Scientist: The surface our nanobody covers is a patch of strands and neighbouring loops on an XVIPCD domain-containing protein from Xanthomonas albilineans.

The target sequence is: HPDHALNQSIRAQVERLHTRNGICPTNKTLDHLTASVALNARESGLARVDQLHFNADKSAILAERKSDGFDFLPRFSSTNIQQAMQTPPEQAYQQMAAETQRQADAQQMIQQQMAQSRQGPSQGR

The starting binder is: QVKLEESGGGLVQAGGSLRLSCAASGRTSSGVYDGWFRQTPGKERELVAAINKFIDITHYADSVKGRFTISRDNAKSTVYLQMNSLKPEDTAVYYCAAISGLGEVKYWGPGTQVTVSS

Predicted complex (target, then binder):
């Protein structure tokens, strides 16, 4: 399942972010932060998360998708840490799965429009 | 509603320097990046520089790297663009912008003219 790979990657990154900053996170902290970071990344359209950052006062985590030739700026999503600790992980994962499905449905609709474009741009030449 | 206002534009000789300022008012802290775009007549606006509001990471167009520096003063809700070693091809209207984490501009300033004479 595509969300599993993203979630595993984010969990490892959350742990590394904390240990690089001298913080030993509890399993509860890892569960909560992973779920909310994953949800916010999916809602922002990030197919992968390349790096996590704390903001200056460590009140938020930014998830970065580095630029890859389709975008001129790296893309970010933001997760408020206090809000994440107040959000049950299973609730965040349920919302993430729903968002993943919505994005897949939207992409399928776009591909159907391109395949059915009788009035769209010509592919001439 | 966020209002962005640029200042510091004007006429300068090639090789000179200018510092642009962008003050944000109203509902501040929108977006993830503050940035500067520029536009010459007949062309699309191009990103010049952007700074992440939360983690102090910056990006520059290749044409301005090493010459321009973007910075931010959080206490004043102001973003600066220091432009050194200006060239005639830097002549443009410069726009301050609040940019989402998805790279979309949420708010534009009205723009300030920068003219670099040879």
């Amino acid at each position: 399942h595509p969300d599993h790979a993203l979630n595993q990657s984010i969990r490892a990154q959350v742990e590394r972010l904390h240990t690089r900053n001298g913080i030993c996170p509890t399993n509860k902290t890892l569960d909560h932060l992973t779920a909310s970071v994953a949800l916010n990344a999916r809602e922002s359209g990030l197919a992968r998360v390349d790096q996590l950052h704390f903001n200056a006062d460590k009140s938020a985590i930014l998830a970065e998708r580095k630029s890859d030739g389709f975008d001129f700026l790296p893309r970010f999503s933001s997760t408020n840490i206090q809000q994440a600790m107040q959000t049950p992980p299973e609730q965040a994962y349920q919302q993430m799965a729903a968002e993943t499905q919505r994005q897949a449905d939207a992409q399928q609709m776009i591909q159907q429009q391109m395949a059915q474009s009788r009035q769209g741009p010509s592919q001439g030449r | 509603q966020v209002k962005l206002e640029e200042s510091g534009g004007g006429l300068v000789q090639a090789g000179g320097s200018l510092r642009l300022s962008c003050a944000a008012s109203g509902r501040t802290s929108s977006g993830v990046y503050d940035g500067w775009f520029r536009q010459t007549p007949g062309k699309e606006r191009e990103l010049v520089a952007a700074i992440n509001k939360f983690i102090d990471i910056t990006h520059y167009a290749d044409s301005v790297k090493g010459r321009f520096t973007i910075s931010r003063d959080n206490a004043k809700s102001t973003v600066y663009l220091q432009m050194n070693s200006l060239k005639p091809e830097d002549t443009a209207v410069y726009y301050c912008a609040a940019i989402s984490g998805l790279g979309e501009v949420k708010y534009w300033g009205p723009g300030t003219q920068v003219t670099v004479s040879s």

How do they meet?

Colleague: Mainly around target Leu73, in a loop, and target Phe76, on a strand. Every structure and binding change here is a computational prediction, not an observation. Numbering is sequential along each chain, with no antibody scheme, and residues are the binder's unless we call them the target's.

Scientist: Take Y33H/N52W/I55L/G101F. Tyr33 rests on target Leu73 and Phe76 and hydrogen-bonds to the backbone of target Pro74. Asn52 grazes target Leu62 and Phe76, Ile55 covers target His53 and Phe76, and Gly101 pairs backbones with target Phe76. How does this mutant stack up against the start?

Colleague: Far behind in predicted binding, with no reliable pose. Two much larger side chains may crowd target Phe76.

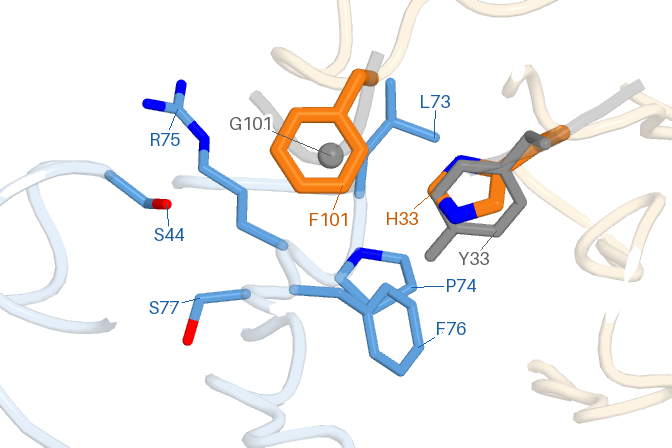
Y33H and G101F near target Leu73, Pro74 and Phe76, with old side chains gray, new ones orange and target residues blue. These views use one predicted model apiece and draw its polar contacts as dashes; a bond that most other predictions lack is treated as absent in the text.

Scientist: Y33L/A50V/I55A/G101D revisits three of those positions and adds Ala50, which touches target Leu73 from CDR2. Would it lose grip?

Colleague: Yes, its predicted grip loosens greatly, and its placement is uncertain. Losing a ring and trimming Ile55 could leave the hydrophobic patch poorly covered.

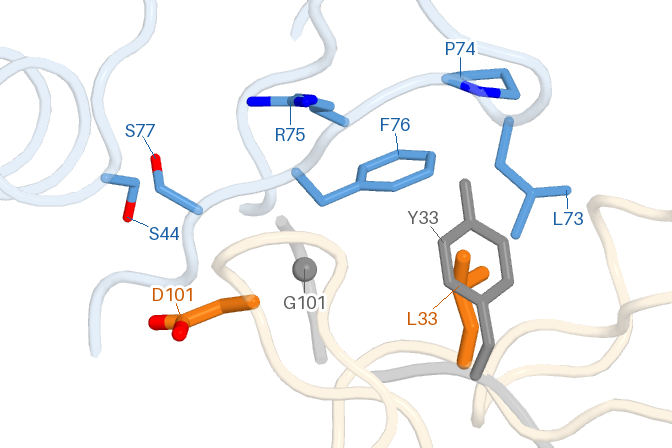
Y33L and G101D laid onto the earlier pose, near target Leu73, Arg75 and Phe76.

Scientist: In V32Y/Y33I/I55F/L102R, the first three original residues all touch target Phe76. Leu102, in CDR3, meets target Ser44, and its backbone hydrogen-bonds to target Arg75. Is affinity enhanced?

Colleague: No, predicted affinity is sharply diminished, and no clear binding mode emerges. An arginine near target Arg75 might be repelled, though any of these changes could be responsible.

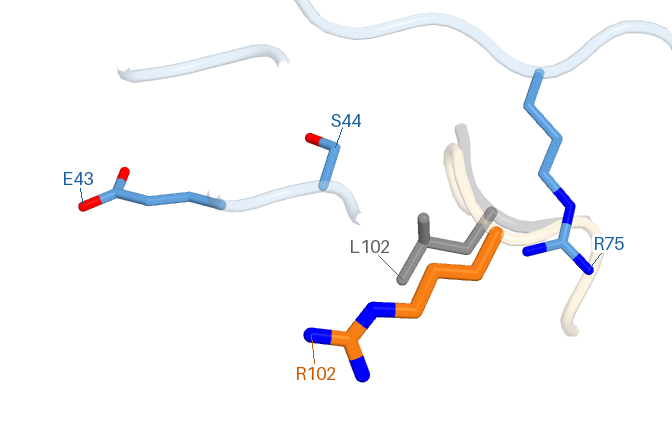
L102R laid onto the earlier pose, beside target Glu43, Ser44 and Arg75.

Scientist: V32F/I57Q/S100N/L102N also replaces Val32 and Leu102. Ile57 only brushes target His53, and Ser100 has no lasting contact. How would it change the interaction?

Colleague: It is predicted to strengthen it greatly, so all four changes carry forward in the best design so far. Phe32 reaches from CDR1 across target Phe76, Ser77 and Ser78. Gln57 skims target Glu64, Pro74 and Phe76, and Asn100 stays free. Asn102 keeps the backbone bond but lets go of target Ser44. The ring's wider coverage of the strand is a plausible reason, though its effect isn't isolated.

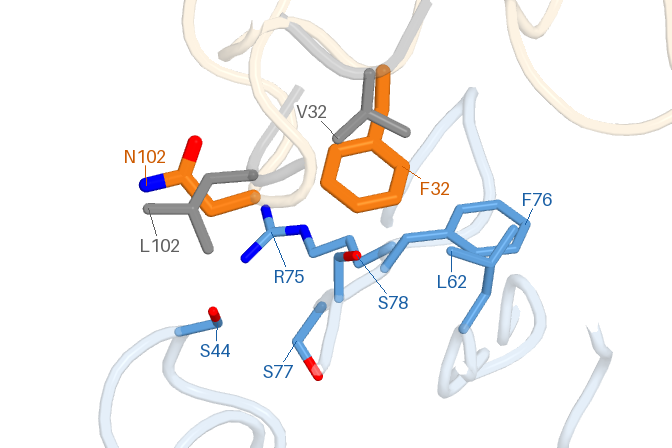
V32F and L102N with target Ser44, Arg75, Phe76, Ser77 and Ser78.

Scientist: F32Y/A50T alters that new ring and the alanine against target Leu73. Harmful or helpful?

Colleague: Very harmful, the prediction suggests, leaving no dependable pose. Both changes add a hydroxyl, which may be costly to bury in a snug site.

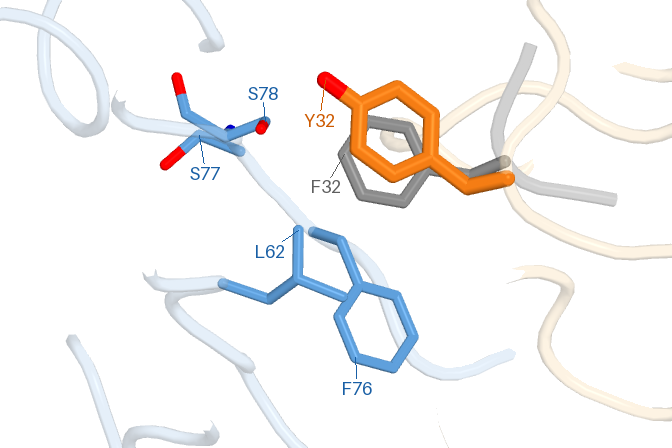
F32Y beside target Leu62, Phe76, Ser77 and Ser78.

Scientist: Q57L/I99L replaces the lightly touching Gln57 and CDR3's Ile99, which leans on target Leu73. Where does it stand against the best design so far?

Colleague: Behind it in predicted binding. Leu57 settles on target Phe76, but Leu99 hardly reaches target Leu73, and His59 loses its contact with target Pro74. The new packing seems not to repay a looser hold on the loop.

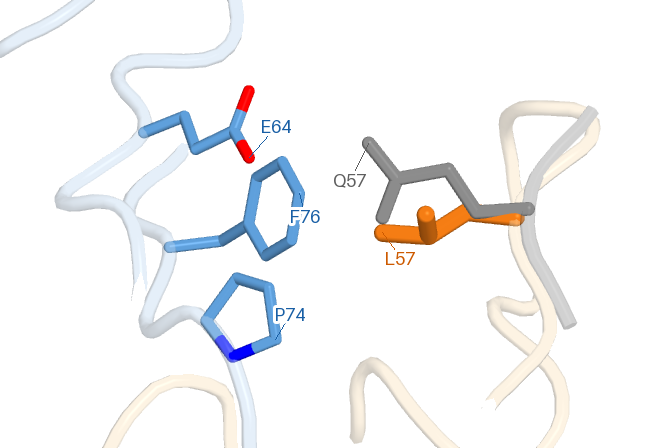
Q57L with target Glu64, Pro74 and Phe76.

Scientist: Consider Y33W/F54Y/Q57H/G101A. Tyr33 and Gly101 hydrogen-bond to the target backbone, Phe54 lies on target Leu62, and Gln57 makes glancing contacts. Would the grip loosen?

Colleague: Yes, considerably, as modelled. Trp33 packs but lacks tyrosine's hydrogen bond, while Tyr54 and His57 only graze the target. Ala101 keeps its backbone bond and presses on target Phe76, yet Phe32 loses target Ser77 and Ser78. The added bulk may shift the binder along the strand.

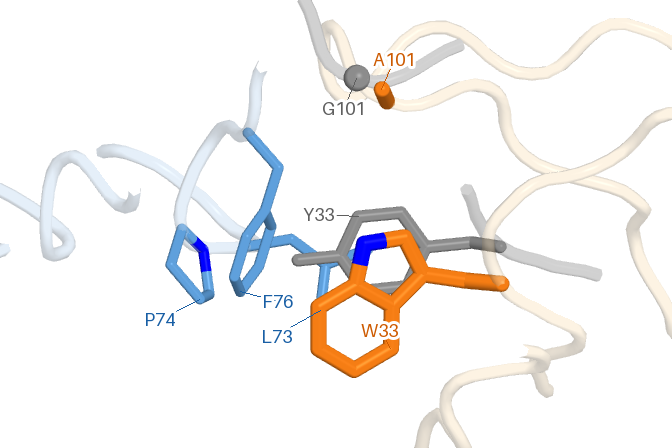
Y33W and G101A with target Leu73, Pro74 and Phe76.

Scientist: I55T/G101Y changes the isoleucine over target His53 and Phe76, and the glycine bonded to the latter. Does affinity rise?

Colleague: No, computed affinity falls. Tyr101 keeps the bond and lies against target Phe76 and Ser77, and Ala61 gains target Phe72. But Thr55 disengages, Phe32 loses target Ser77 and Ser78, and Tyr33 loses target Phe76. The new ring may displace its neighbours, while threonine seems too small and polar to replace isoleucine.

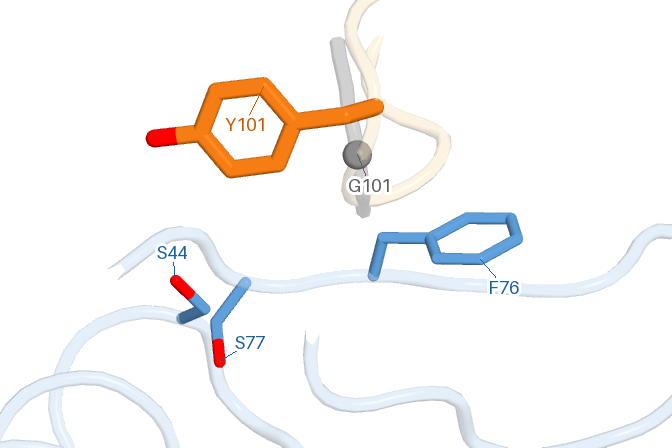
G101Y with target Ser44, Phe76 and Ser77.

Scientist: What would S30G/Y33L/K53R/N102G do to the interaction? Ser30 and Lys53 have no stable partners, Tyr33 spans target Leu73 and Phe76, and Asn102's backbone bonds to target Arg75.

Colleague: It is expected to weaken it severely, and the complex is poorly defined. Leucine perhaps cannot reproduce the reach and flat face of the ring at 33.

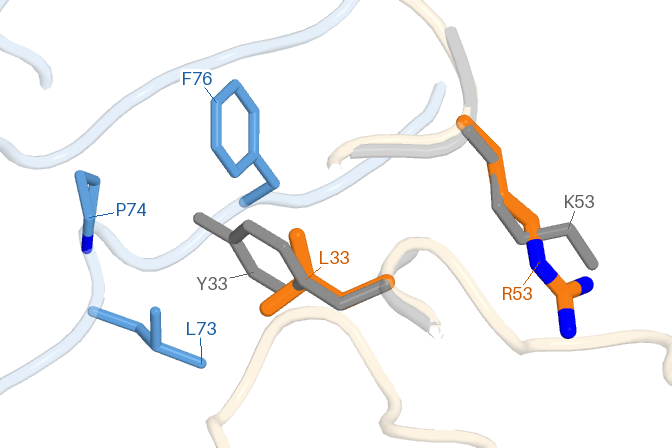
Y33L and K53R laid onto the earlier pose, with target Leu73, Pro74 and Phe76.

Scientist: In N52L/F54E/I99L/N102S, Asn52 brushes target Phe76, Phe54 and Ile99 cover target Leu62 and Leu73 respectively, and Asn102 holds target Arg75. Does it help or harm?

Colleague: It harms predicted binding. Leu52 packs against target Phe76, Glu54 keeps target Leu62 and hydrogen-bonds to target Asn55, and Ile55 gains target Leu62. However, Leu99 and Ser102 retain only faint contacts, so the CDR3 losses may outweigh the CDR2 gains.

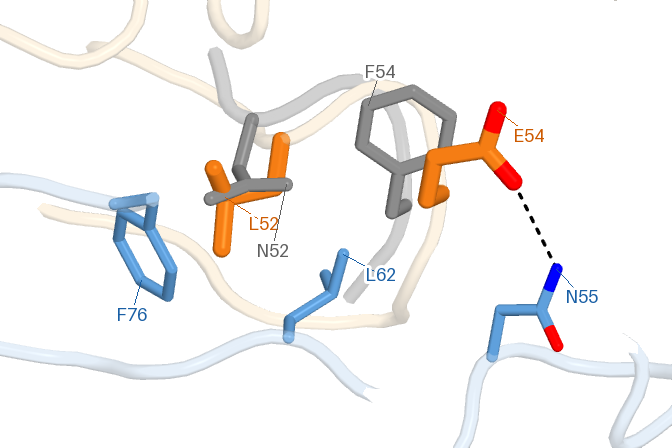
F54E and N52L with target Asn55, Leu62 and Phe76.

Scientist: S30G/Y33F changes a serine with no steady partner and the tyrosine bonded to the backbone of target Pro74. How does it compare with the best design so far?

Colleague: It comes out ahead in predicted binding, and both changes are kept. Phe33 gives up the hydrogen bond and nestles against target Leu73, Pro74 and Phe76. A plain ring probably suits these nonpolar side chains, though Gly30 may also help CDR1 adjust.

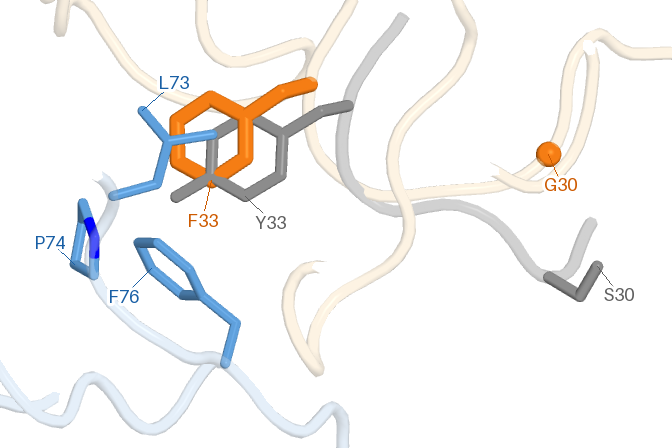
Y33F and S30G with target Leu73, Pro74 and Phe76.

Scientist: N52F/G101S replaces two neighbours of target Phe76, the asparagine grazing it and the glycine paired with its backbone. Would this mutant lose grip?

Colleague: Yes, a great deal by prediction, with no convincing docked arrangement. There may be too little room for another ring here, but the serine could also contribute.

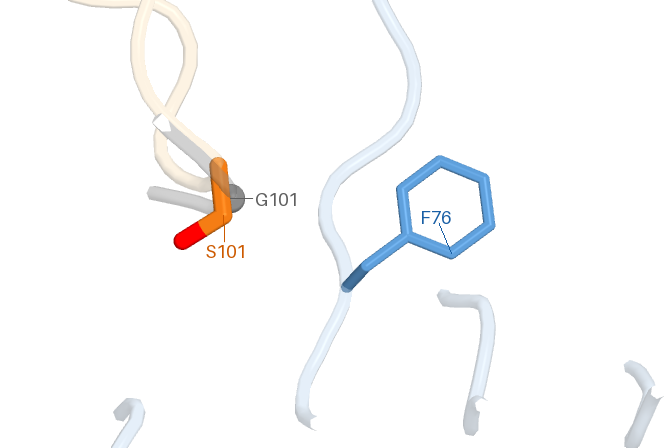
G101S beside target Phe76.

Scientist: Then A50V/I55V/G101I/G103W. Ala50 meets target Leu73, Ile55 and Gly101 engage target Phe76, and Gly103 just reaches target Arg75. Is affinity enhanced?

Colleague: No, expected affinity is much diminished, and the pose is unresolved. Enlarging three very small residues may prevent a close approach.

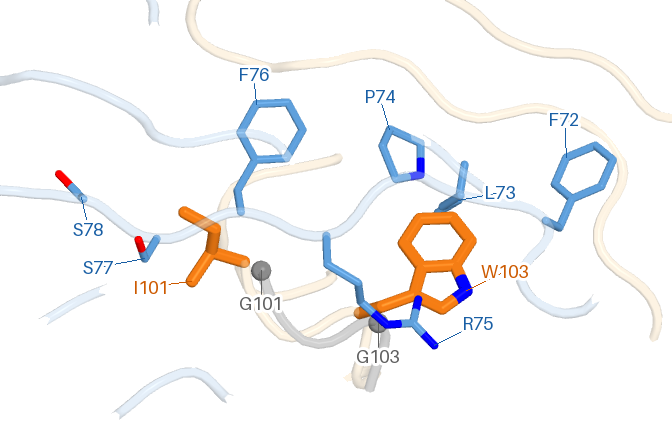
G103W and G101I laid onto the earlier pose, along target Phe72 through Ser78.

Scientist: In S29F/K53R/G101P/V105P, only Gly101 has a steady contact, its backbone bond with target Phe76. How would the interaction change?

Colleague: It would strengthen, the model predicts, and all four changes join the best design so far. Pro101's backbone bonds to target Arg75 instead, Ile99 eases off target Leu73, and the other three new residues make no lasting contact. Contacts alone don't explain the gain. Proline restricts the backbone, so a stiffer CDR3 is one possibility.

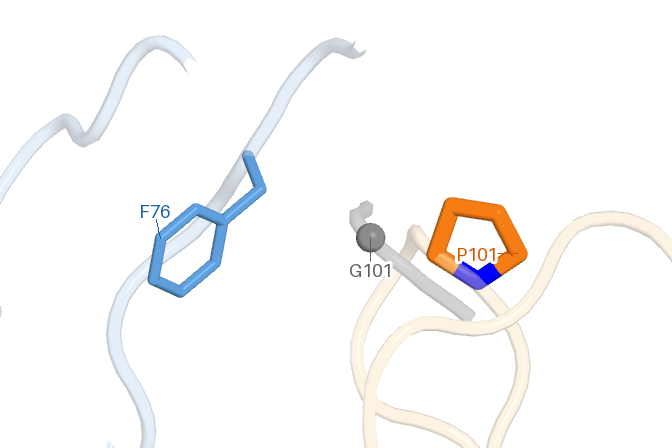
G101P beside target Phe76.

Scientist: N52A/I55S/I99P/P101G removes that proline bonded to target Arg75, along with Ile55 on target His53 and Phe76. Asn52 and Ile99 touch only lightly. Helpful or harmful?

Colleague: Apparently very harmful to computed binding, without a trustworthy pose. Serine would supply little hydrophobic cover, and moving a proline could reshape CDR3.

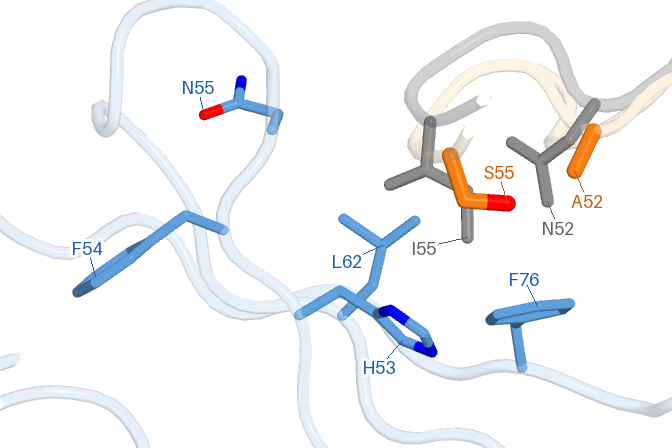
I55S and N52A laid onto the earlier pose, near target His53, Leu62 and Phe76.

Scientist: F54T/I55Q replaces the CDR2 pair covering target Leu62, His53 and Phe76. How does it stack up?

Colleague: Far behind the best design so far in predicted binding, with no settled placement. Two polar side chains are probably a poor match for this largely nonpolar face.

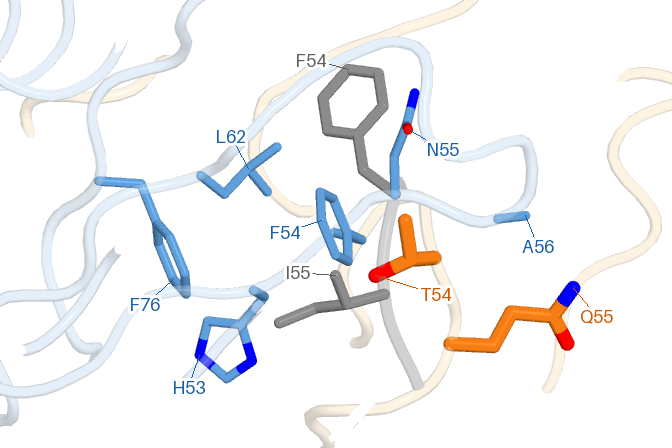
I55Q and F54T laid onto the earlier pose, near target His53, Leu62 and Phe76.

Scientist: N52E/F54K/I55L/H59S changes the same pair, the glancing Asn52, and His59, which rests on target Leu73 and Pro74. Would its hold slacken?

Colleague: Yes, the modelled hold is far looser, and the binder's position is unclear. Burying new charges may be costly, and serine may fall short of the target's loop.

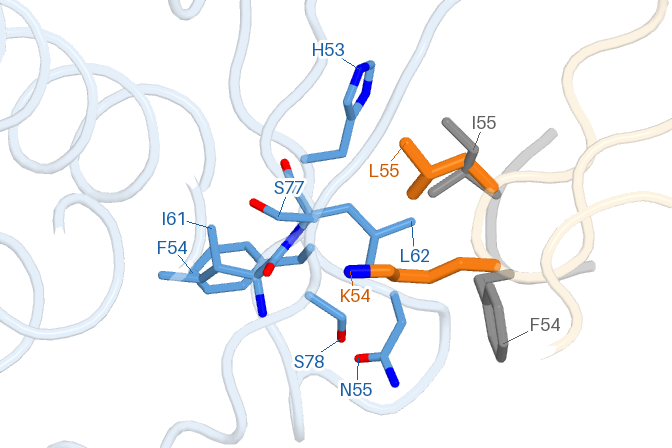
F54K and I55L laid onto the earlier pose, near target His53, Asn55 and Leu62.

Scientist: F33A/N102D replaces the ring on target Leu73, Pro74 and Phe76, and an asparagine that now merely brushes target Arg75. Does affinity improve?

Colleague: No, predicted affinity drops steeply, and no credible pose appears. Alanine likely leaves a hollow that any attraction between aspartate and target Arg75 cannot offset.

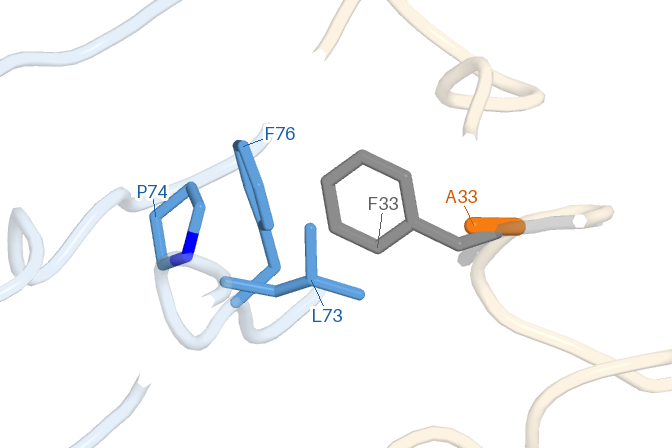
F33A laid onto the earlier pose, with target Leu73, Pro74 and Phe76.

Scientist: Which design is best overall?

Colleague: The one carrying S29F/S30G/V32F/Y33F/K53R/I57Q/S100N/G101P/L102N/V105P. It is predicted to bind far better than the start, with a confidently modelled interface.

Its sequence is: QVKLEESGGGLVQAGGSLRLSCAASGRTFGGFFDGWFRQTPGKERELVAAINRFIDQTHYADSVKGRFTISRDNAKSTVYLQMNSLKPEDTAVYYCAAINPNGEPKYWGPGTQVTVSS

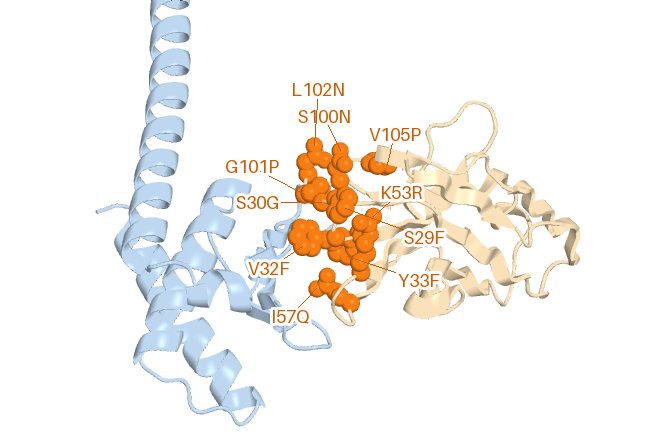
The whole final complex, with the target pale blue, the binder pale orange and side chains that differ from the start as orange spheres.

Scientist: So what does this target want from a binder?

Colleague: The predictions favor closely fitted hydrophobic cover around target Leu73 and Phe76. In CDR1, that means plain aromatic rings: Phe32 across target Leu62, Phe76, Ser77 and Ser78, and Phe33 on target Leu73, Pro74 and Phe76. In CDR2, they favor Phe54 on target Leu62 and the branched, nonpolar Ile55 on target His53 and Phe76. Small Ala50, His59 and framework Leu47 surround target Leu73. Hydrogen bonds complete the fit, from Gln57 to target Glu64 and from Pro101's backbone to target Arg75.

Because changes always come in groups, the lessons for single positions are inferences. Still, the predictions argue against shrinking the ring at 33 or expanding it to tryptophan, enlarging Ala50, putting polar or charged residues at 54 and 55, and placing aromatic rings at 52 or 101. Even mutants with conservative replacements for Ile55 fare poorly. They also disfavor gaining a new contact at the cost of the packing already around target Leu73 and Phe76.